Target, a ribosomal protein L7Ae family protein from Clostridia: MKPDKVLSLLGLSKKAGKIESGNFCVEKAVKAGKAYLVLIANDASANTKKDIENMCSYYEVPWKFYGDKDSLGTAIGNEYRVCVALTDEGFAKAIEKLL

Starting binder, a nanobody (VHH): DVQLVESGGGLVQAGGSLRLSCAASGFTISDYVMYWGRQAPGKGREWVSGILGDPPIIAYASSVKGRFTISRDNAKNTLYLQMNNLKPEDTALYYCAKVYFGGGRPYLYWGQGTQVTVSS

The two are predicted to dock like this:
């Protein structure tokens, strides 16, 4: 069985220090111009999805839904995470190609 | 019957170079995140570098960036670590690992390791 490549890239990006996770850290990265791609858990609340989408649109950061809170958190060695932000363009582009 | 066999370690003077190999069998290395890690005496295992995909995405620990280069030869199913400008701090047992993200949490399968000793 082949591994999920999106989750694998999230794990590698965490090792490289190129990912932020959770609402606060993602917001900080987006507003600072450091985020190249935001992934939002499909099971995030409607309000959370709307807030993140609006923020990413305002700051012109691409965003996509992927996985769920459990899979996003687990991929980076954490508990549930509603969202993550890739802070490296290479990781972001590689992930976007798989979406 | 997943196997990872590291080789190429040895004794080298500071400033020198070594190339480590990790021969993989029982799986296709380009389908998985592959890591190099190392363990110095009396310390925990430290992540060194990782590679995934075609074309590859590559990452390094800050302590080795600019000095070490990870690569692989998919036809030989072999992972490499080129280590340049070696320092005594690089002395460690070096391992490669297959990283498996199936079913939630990552699982790492490590090889037996190859010793690198850097003398001053």
């Amino acid at each position: 069985m082949k591994p999920d490549k999106v989750l694998s890239l999230l794990g590698l990006s965490k090792k490289a220090g190129k990912i932020e996770s959770g609402n606060f850290c993602v917001e900080k990265a987006v507003k600072a111009g450091k985020a190249y791609l935001v992934l939002i858990a499909n099971d995030a609340s409607a309000n959370t999805k709307k807030d993140i989408e609006n923020m990413c649109s305002y700051y012109e950061v691409p965003w996509k839904f992927y996985g769920d809170k459990d899979s996003l958190g687990t991929a980076i060695g954490n508990e549930y995470r509603v969202c993550v932000a890739l802070t490296d363009e290479g990781f972001a582009k590689a992930i976007e190609k798989l979406l | 019957d997943v196997q990872l066999v590291e080789s190429g370690g040895g004794l080298v003077q500071a400033g020198g170079s070594l190339r480590l190999s990790c021969a993989a069998s029982g799986f296709t290395i380009s389908d998985y995140v592959m890591y190099w890690g190392r363990q110095a005496p009396g310390k925990g295992r430290e992540w060194v570098s990782g590679i995934l995909g075609d074309p590859p995405i590559i990452a390094y620990a800050s302590s080795v960036k600019g000095r070490f280069t990870i690569s692989r030869d998919n036809a030989k199913n072999t992972l490499y670590l080129q280590m340049n400008n070696l320092k005594p701090e690089d002395t460690a047992l070096y391992y490669c690992a297959k990283v498996y993200f199936g079913g939630g949490r990552p699982y790492l399968y490590w090889g037996q390791g190859t010793q690198v000793t850097v003398s001053s």

The site spans the target's N-terminal loop, the helix running on to Ala16, and helical patches around Thr74 and Phe91. The nanobody's CDR1 lies near the target's N terminus, CDR2 covers the hydrophobic surface of target Leu9, Leu12 and Phe91, and CDR3 places Phe101 between target Leu7 and Ala75. Numbering is sequential along each chain rather than by an antibody scheme, and residues are the binder's unless assigned to the target. All structures and binding changes here are computed predictions, not laboratory measurements. Each mutant is built on and compared with the best design so far, called the reference.

## Mutant 1: I57L

Under I57L, the predicted interface becomes neither stronger nor weaker. In CDR2, Ile57 rests against target Leu9, Phe91 and Ala94, whereas leucine meets Gly90 and Phe91 of the target. One set of hydrophobic contacts seems to stand in for another, and the starting design remains the reference.

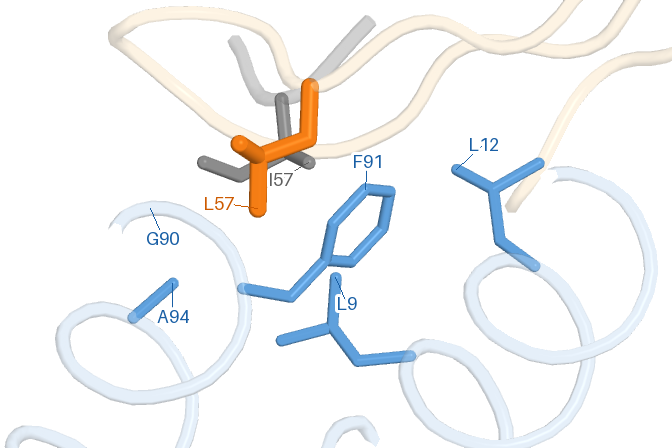
I57L beside target Leu9, Gly90, Phe91 and Ala94, with the old side chain gray, the new one orange and target residues blue. The close-ups each come from a single predicted structure, whose polar contacts are dashed; the description keeps to bonds found in a majority of the models.

## Mutant 2: V33F and G50E

The binder carrying V33F and G50E falls far short of the reference in predicted binding. Val33 in CDR1 sits against target Ser8, and Gly50 in CDR2 grazes target Leu12. The mutant cannot be placed with confidence. Crowding at either position is plausible, but the swaps cannot be judged separately.

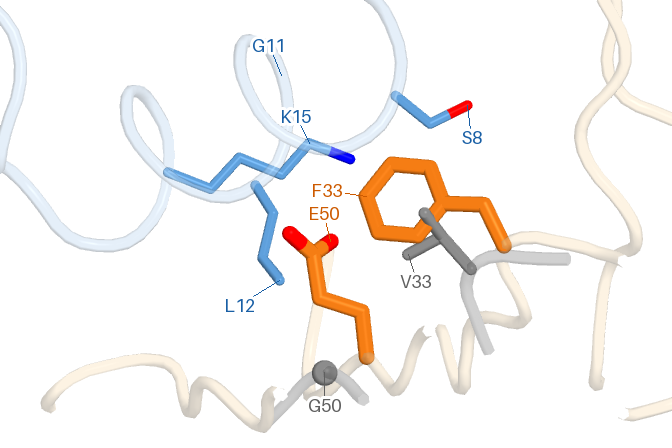
V33F and G50E with target Ser8, Gly11, Leu12 and Lys15.

## Mutant 3: I57L and Y100W

Together, I57L and Y100W render the modelled binder stickier toward the target. Leu57 again meets target Gly90 and Phe91, while position 100 in CDR3 trades target Met1 for Pro3. Phe101 gains a backbone hydrogen bond with target Asp4, Phe101 and Pro106 replace Arg105 against target Thr74, and Leu52 leaves target Ser8. Since I57L alone is neutral, the gain probably comes from the tryptophan or the pairing. Both swaps enter the reference.

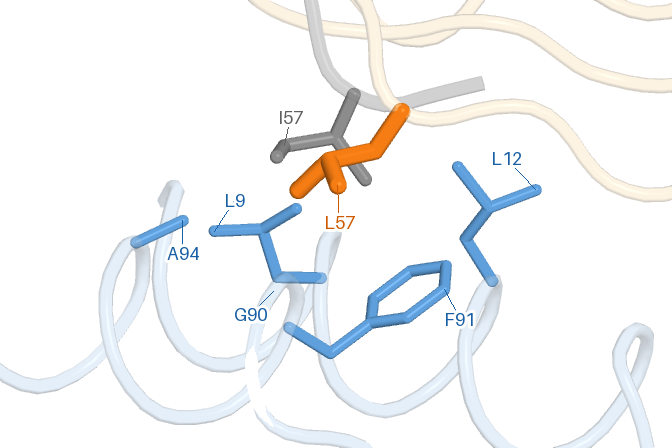
The I57L swap of this pair, with target Leu9, Gly90, Phe91 and Ala94.

## Mutant 4: F101L and G103L

Introducing F101L and G103L into CDR3 greatly weakens predicted binding. Leu101 keeps the phenylalanine's contacts with target Leu7 and Ala75, but loses target Ser8, Thr74 and the hydrogen bond to Asp4. Gly103 skims target Met1, and its replacement finds no stable partner. Loss of the ring is a likely cause, though removing a flexible glycine may also matter.

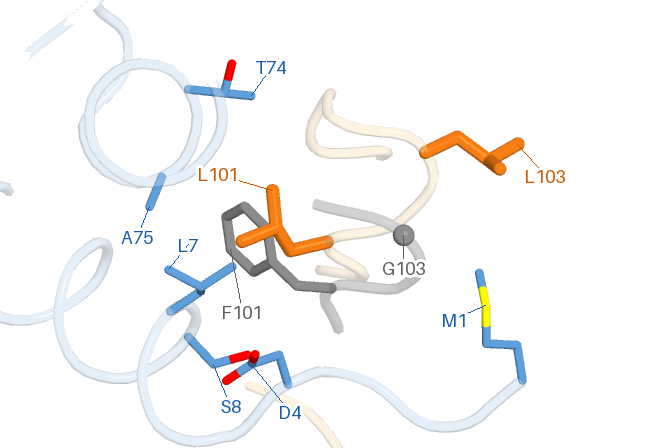
F101L and G103L with target Met1, Asp4, Leu7, Ser8, Thr74 and Ala75.

## Mutant 5: A59I

Versus the reference, A59I is predicted to bind far worse. Ala59 in CDR2 fits against target Leu12 and Ala16, but with isoleucine the binder shifts, bringing this position to target Gly90, Phe91 and Ala94. Asp31 gains a salt bridge to target Lys2, while Trp47, Leu57 and Phe101 lose target Lys15, Phe91 and Asp4, respectively. The branched side chain apparently fits the original pose poorly.

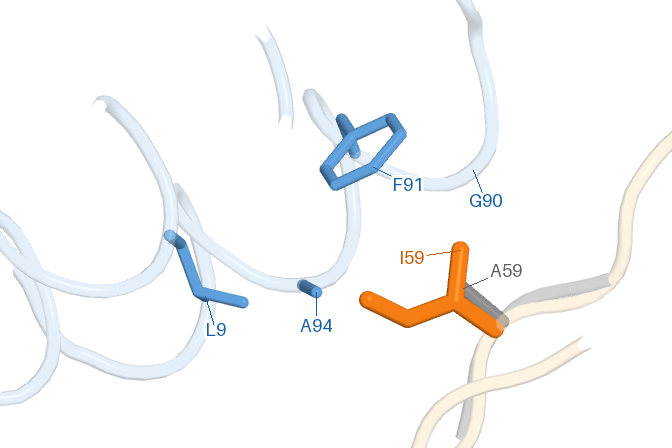
A59I with target Leu9, Gly90, Phe91 and Ala94, the old binder laid onto the new pose.

## Mutant 6: L57D

With L57D, the computed interface becomes much weaker. Leu57 covers target Gly90 and Phe91, and the aspartate mutant has no reliable bound arrangement. Burying a carboxylate against this nonpolar patch would probably cost hydration with little in return.

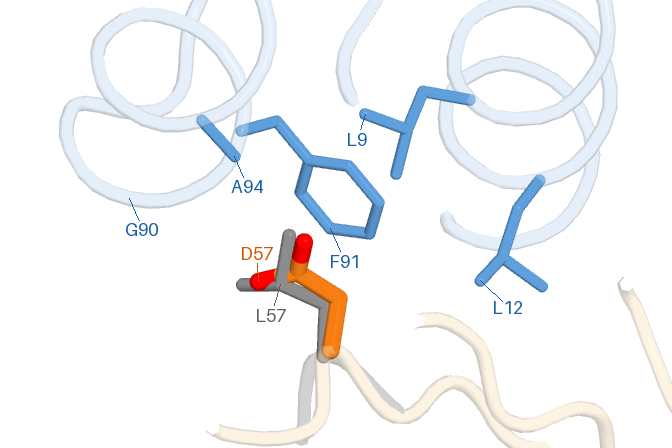
L57D laid onto the earlier design's pose, near target Leu9, Gly90 and Phe91.

## Mutant 7: G102L

The binder carrying G102L outperforms the reference in predicted binding. Gly102 in CDR3 only brushes target Met1, whereas leucine lies along target Met1, Lys2 and Pro3. The added side chain likely helps by covering nonpolar parts of this loop. The swap is carried forward.

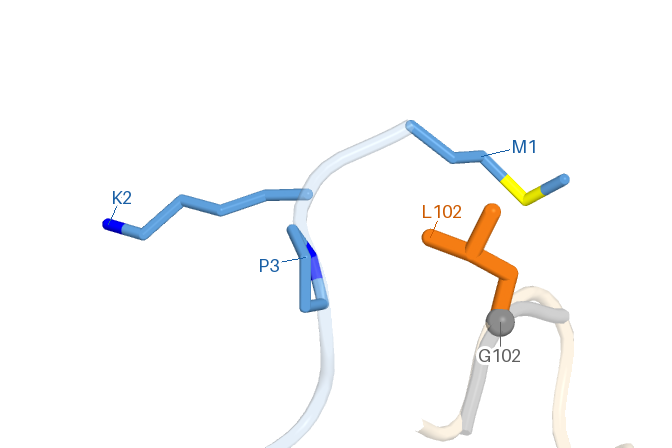
G102L with target Met1, Lys2 and Pro3.

## Mutant 8: F101Y

F101Y makes the modelled binder less sticky toward the target. Tyrosine retains the contacts with target Asp4, Leu7, Ser8 and Ala75 and adds a hydrogen bond to that alanine's backbone. The contacts therefore do not explain the decline, although the hydroxyl may cost more to bury than its bond repays.

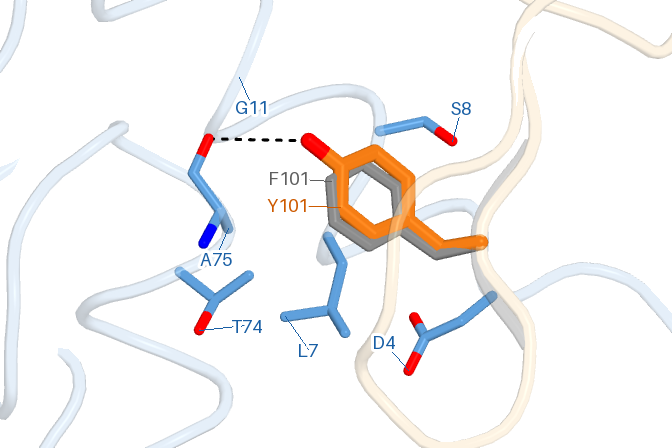
F101Y among target Asp4, Leu7, Ser8 and Ala75.

## Mutant 9: A59W

A59W sharply weakens predicted binding. Ala59 lies against target Lys15 and Ala16 in this reference, and the tryptophan mutant cannot be confidently positioned. An indole is presumably hard to accommodate where a methyl group already reaches the helix.

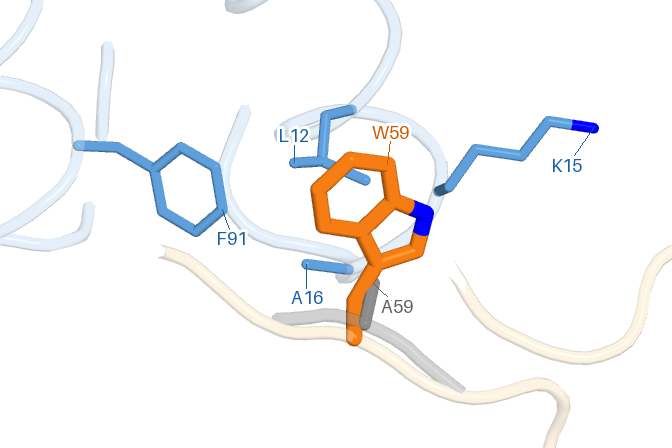
A59W laid onto the earlier design's pose, near target Leu12, Lys15 and Ala16.

## Mutant 10: D31Q and P106S

Compared with the reference, the mutant with D31Q and P106S is expected to bind worse. Position 31 in CDR1 only grazes target Lys5 with either side chain. In CDR3, serine gives up most of the contact between Pro106 and target Thr74, and elsewhere Ala59 and Leu102 lose target Lys15 and Pro3, respectively. Proline may help shape the loop, but neither swap is isolated.

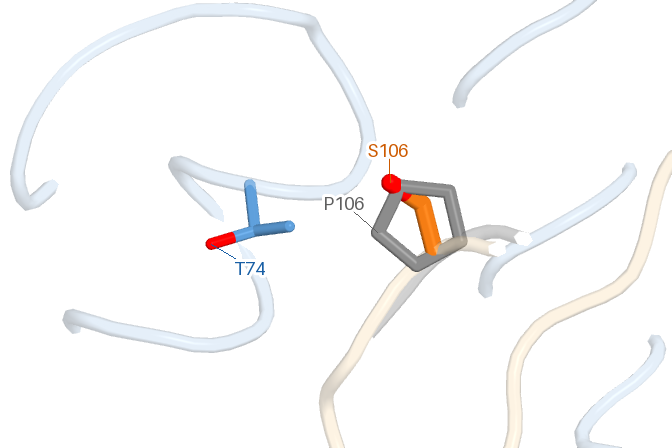
P106S beside target Thr74.

## Mutant 11: V33T and A59D

Under V33T and A59D, the predicted interface becomes far weaker. Val33 touches target Ser8 and Ala59 touches target Lys15 and Ala16, but the mutant yields no trustworthy pose. Both swaps bring polar groups to closely packed positions, and either could be responsible.

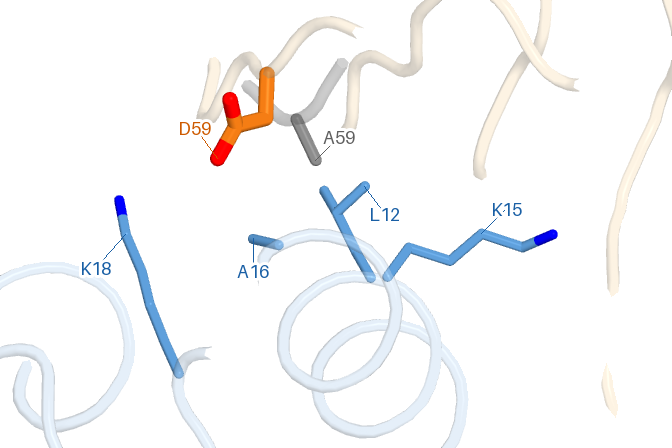
A59D with target Leu12, Lys15, Ala16 and Lys18.

## Mutant 12: L57I

The binder carrying L57I underperforms the reference in modelled binding. Restoring isoleucine keeps target Phe91 and exchanges target Gly90 for Ala94, while Ala59 moves from target Lys15 to Leu12. These small changes do not clearly explain the loss. The two isomers tie in mutant 1, so the preference seems to depend on the surrounding sequence.

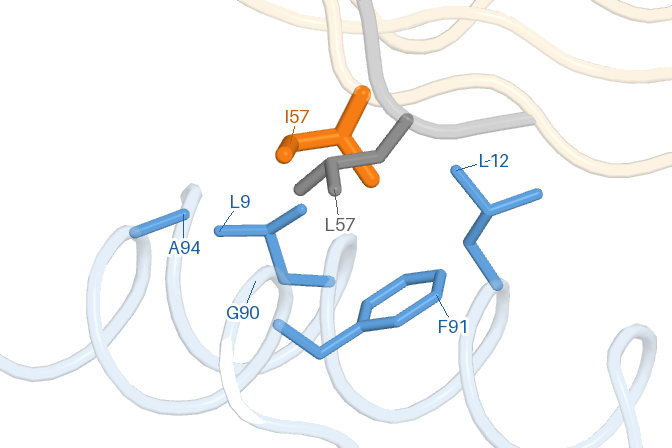
L57I with target Gly90, Phe91 and Ala94.

## Mutant 13: L102D

L102D is predicted to leave the binder less sticky. Leucine spans target Met1, Lys2 and Pro3, whereas aspartate hardly reaches the methionine and forms no salt bridge with the lysine. Ala59 again trades target Lys15 for Leu12. The result suggests that nonpolar coverage suits the target's N-terminal loop better than a negative charge here.

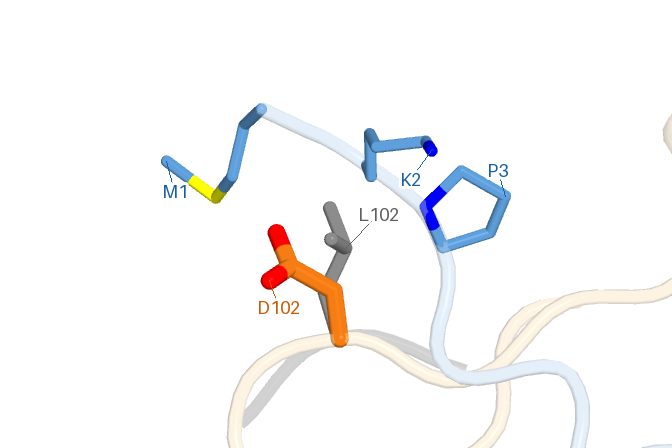
L102D with target Met1, Lys2 and Pro3.

## Mutant 14: D31N and G50R

Combining D31N and G50R greatly weakens computed binding. Asp31 and Gly50 make only glancing contact with target Lys5 and Leu12, respectively, and the mutant's placement is uncertain. As in mutant 2, a long charged residue replaces Gly50, which hints at limited room there, although a second swap clouds both cases.

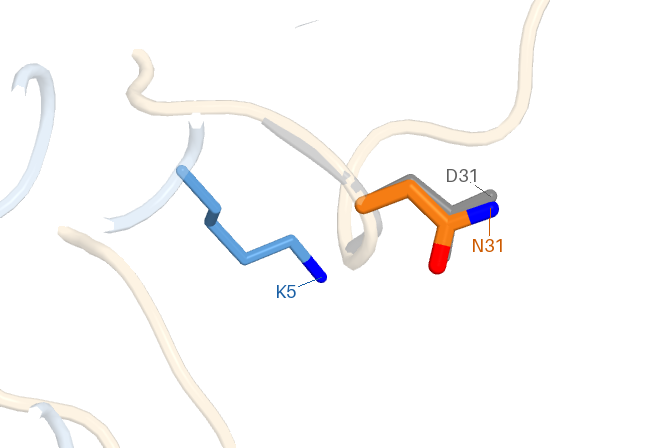
D31N laid onto the earlier design's pose, beside target Lys5.

## Mutant 15: L52Y

Versus the reference, L52Y is predicted to bind better. Leu52 in CDR2 contacts target Lys5 and Leu9. Tyrosine keeps only the latter, while Val33 gains target Leu12. The ring may seat the binder better on this hydrophobic helix face, though the contacts give only a partial explanation. This mutant becomes the reference.

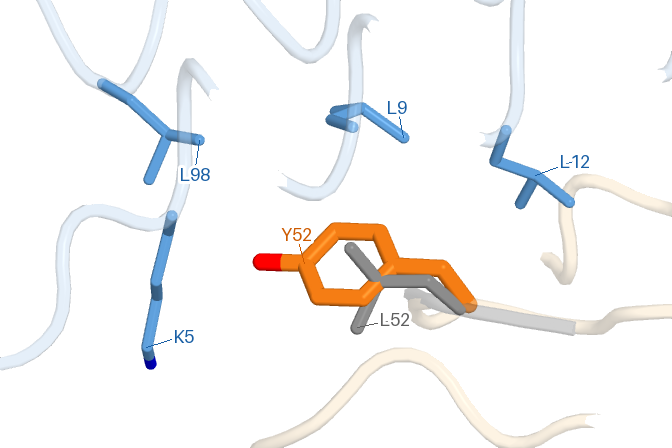
L52Y with target Lys5, Leu9, Leu12 and Leu98.

## Mutant 16: Y32K

With Y32K, the modelled interface is about as strong as before. Tyr32 in CDR1 merely skirts target Pro3, and lysine makes no persistent contact. The position appears peripheral, and the reference keeps its tyrosine.

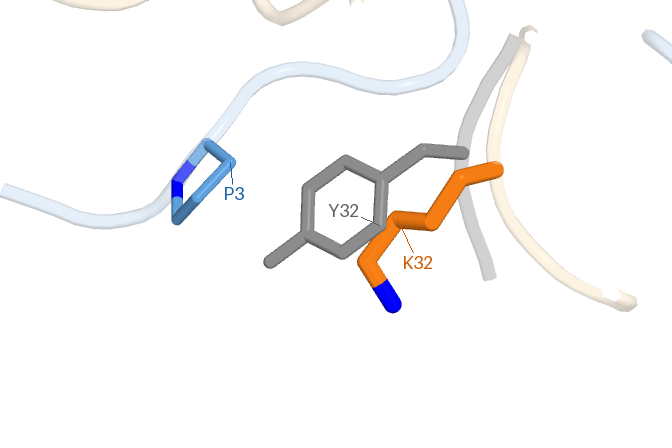
Y32K near target Pro3.

## Mutant 17: L57I

The binder carrying L57I, now alongside Tyr52, matches the reference in predicted binding. Isoleucine keeps target Gly90 and Phe91 and adds Ala94, while Ala59 loses target Lys15 and Phe101 loses target Thr74. The changes may offset each other, and Leu57 stays.

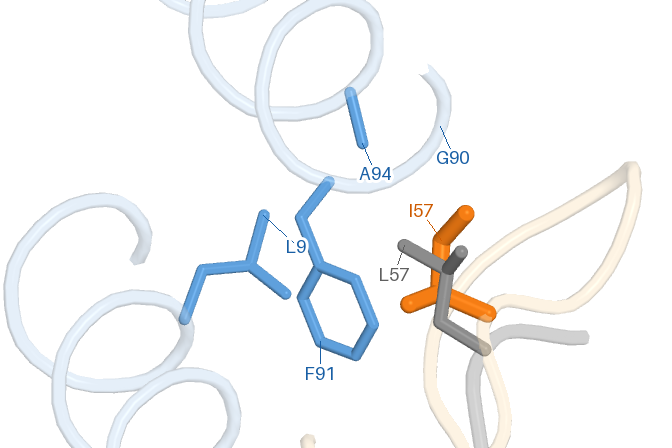
L57I with target Leu9, Gly90, Phe91 and Ala94.

## Mutant 18: A59W

A59W, on the Tyr52 background, weakens predicted binding. Like alanine, tryptophan contacts target Lys15 and Ala16, and it adds a hydrogen bond to that lysine's backbone. Asp31 gains a salt bridge with target Lys5, and Tyr35 reaches target Leu12. These gains do not account for the decline, which is milder than in mutant 9 and may reflect the strain of fitting a large ring.

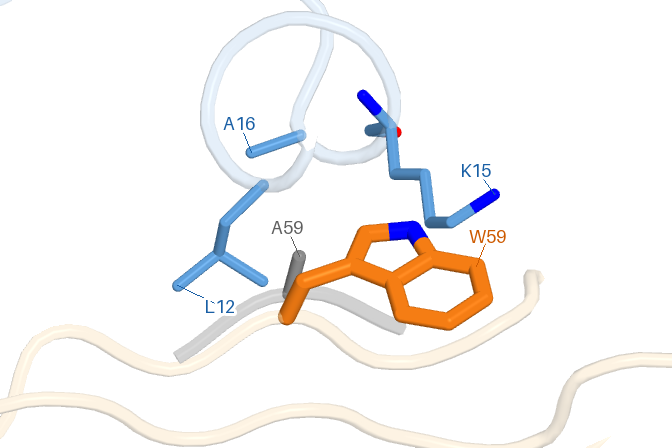
A59W with target Leu12, Lys15 and Ala16.

## Final design

The best design in the series is mutant 15, which carries L52Y, I57L, Y100W and G102L and is predicted to bind far better than the start. Its sequence is: DVQLVESGGGLVQAGGSLRLSCAASGFTISDYVMYWGRQAPGKGREWVSGIYGDPPLIAYASSVKGRFTISRDNAKNTLYLQMNNLKPEDTALYYCAKVWFLGGRPYLYWGQGTQVTVSS

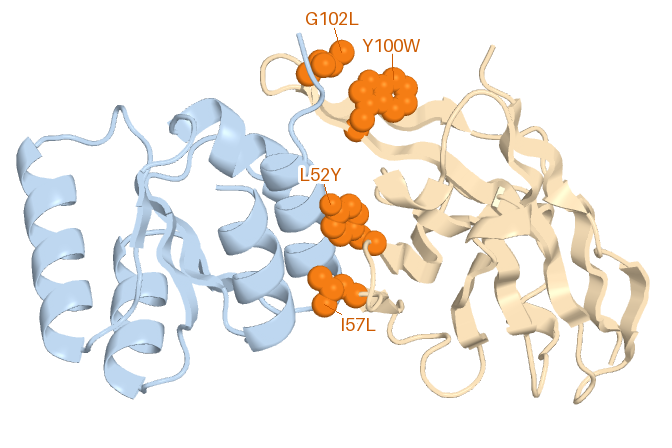
The whole final complex, with the target pale blue, the binder pale orange and the side chains that differ from the start as orange spheres.

## What the target favors

The predictions favor a largely hydrophobic interface, modelled with confidence in the final design. In CDR3, they favor phenylalanine at 101, lodged among target Leu7, Ser8, Thr74 and Ala75 with a backbone hydrogen bond to target Asp4, and leucine at 102 across the target's first three residues. Pro106 rests on target Thr74, and Arg105 forms a salt bridge with target Asp70. Trp100 arrives in a favorable pair but is not among the final contacts, so its role may be indirect.

In CDR2, the preferred residues are tyrosine at 52 against target Leu9, an aliphatic side chain at 57 against target Gly90 and Phe91 (leucine equals or beats isoleucine), and a small alanine at 59 against target Lys15 and Ala16. Val33 and framework Trp47 complete the cover of that helix, while position 32 tolerates lysine.

The predictions argue against bulk at 59, aspartate at 57 or 102, and tyrosine at 101. Paired swaps also suggest caution in replacing Val33, Gly50 or Pro106, or in placing leucine at 101 and 103. At 59 and 101, a close nonpolar fit is expected to serve better than an added hydrogen bond.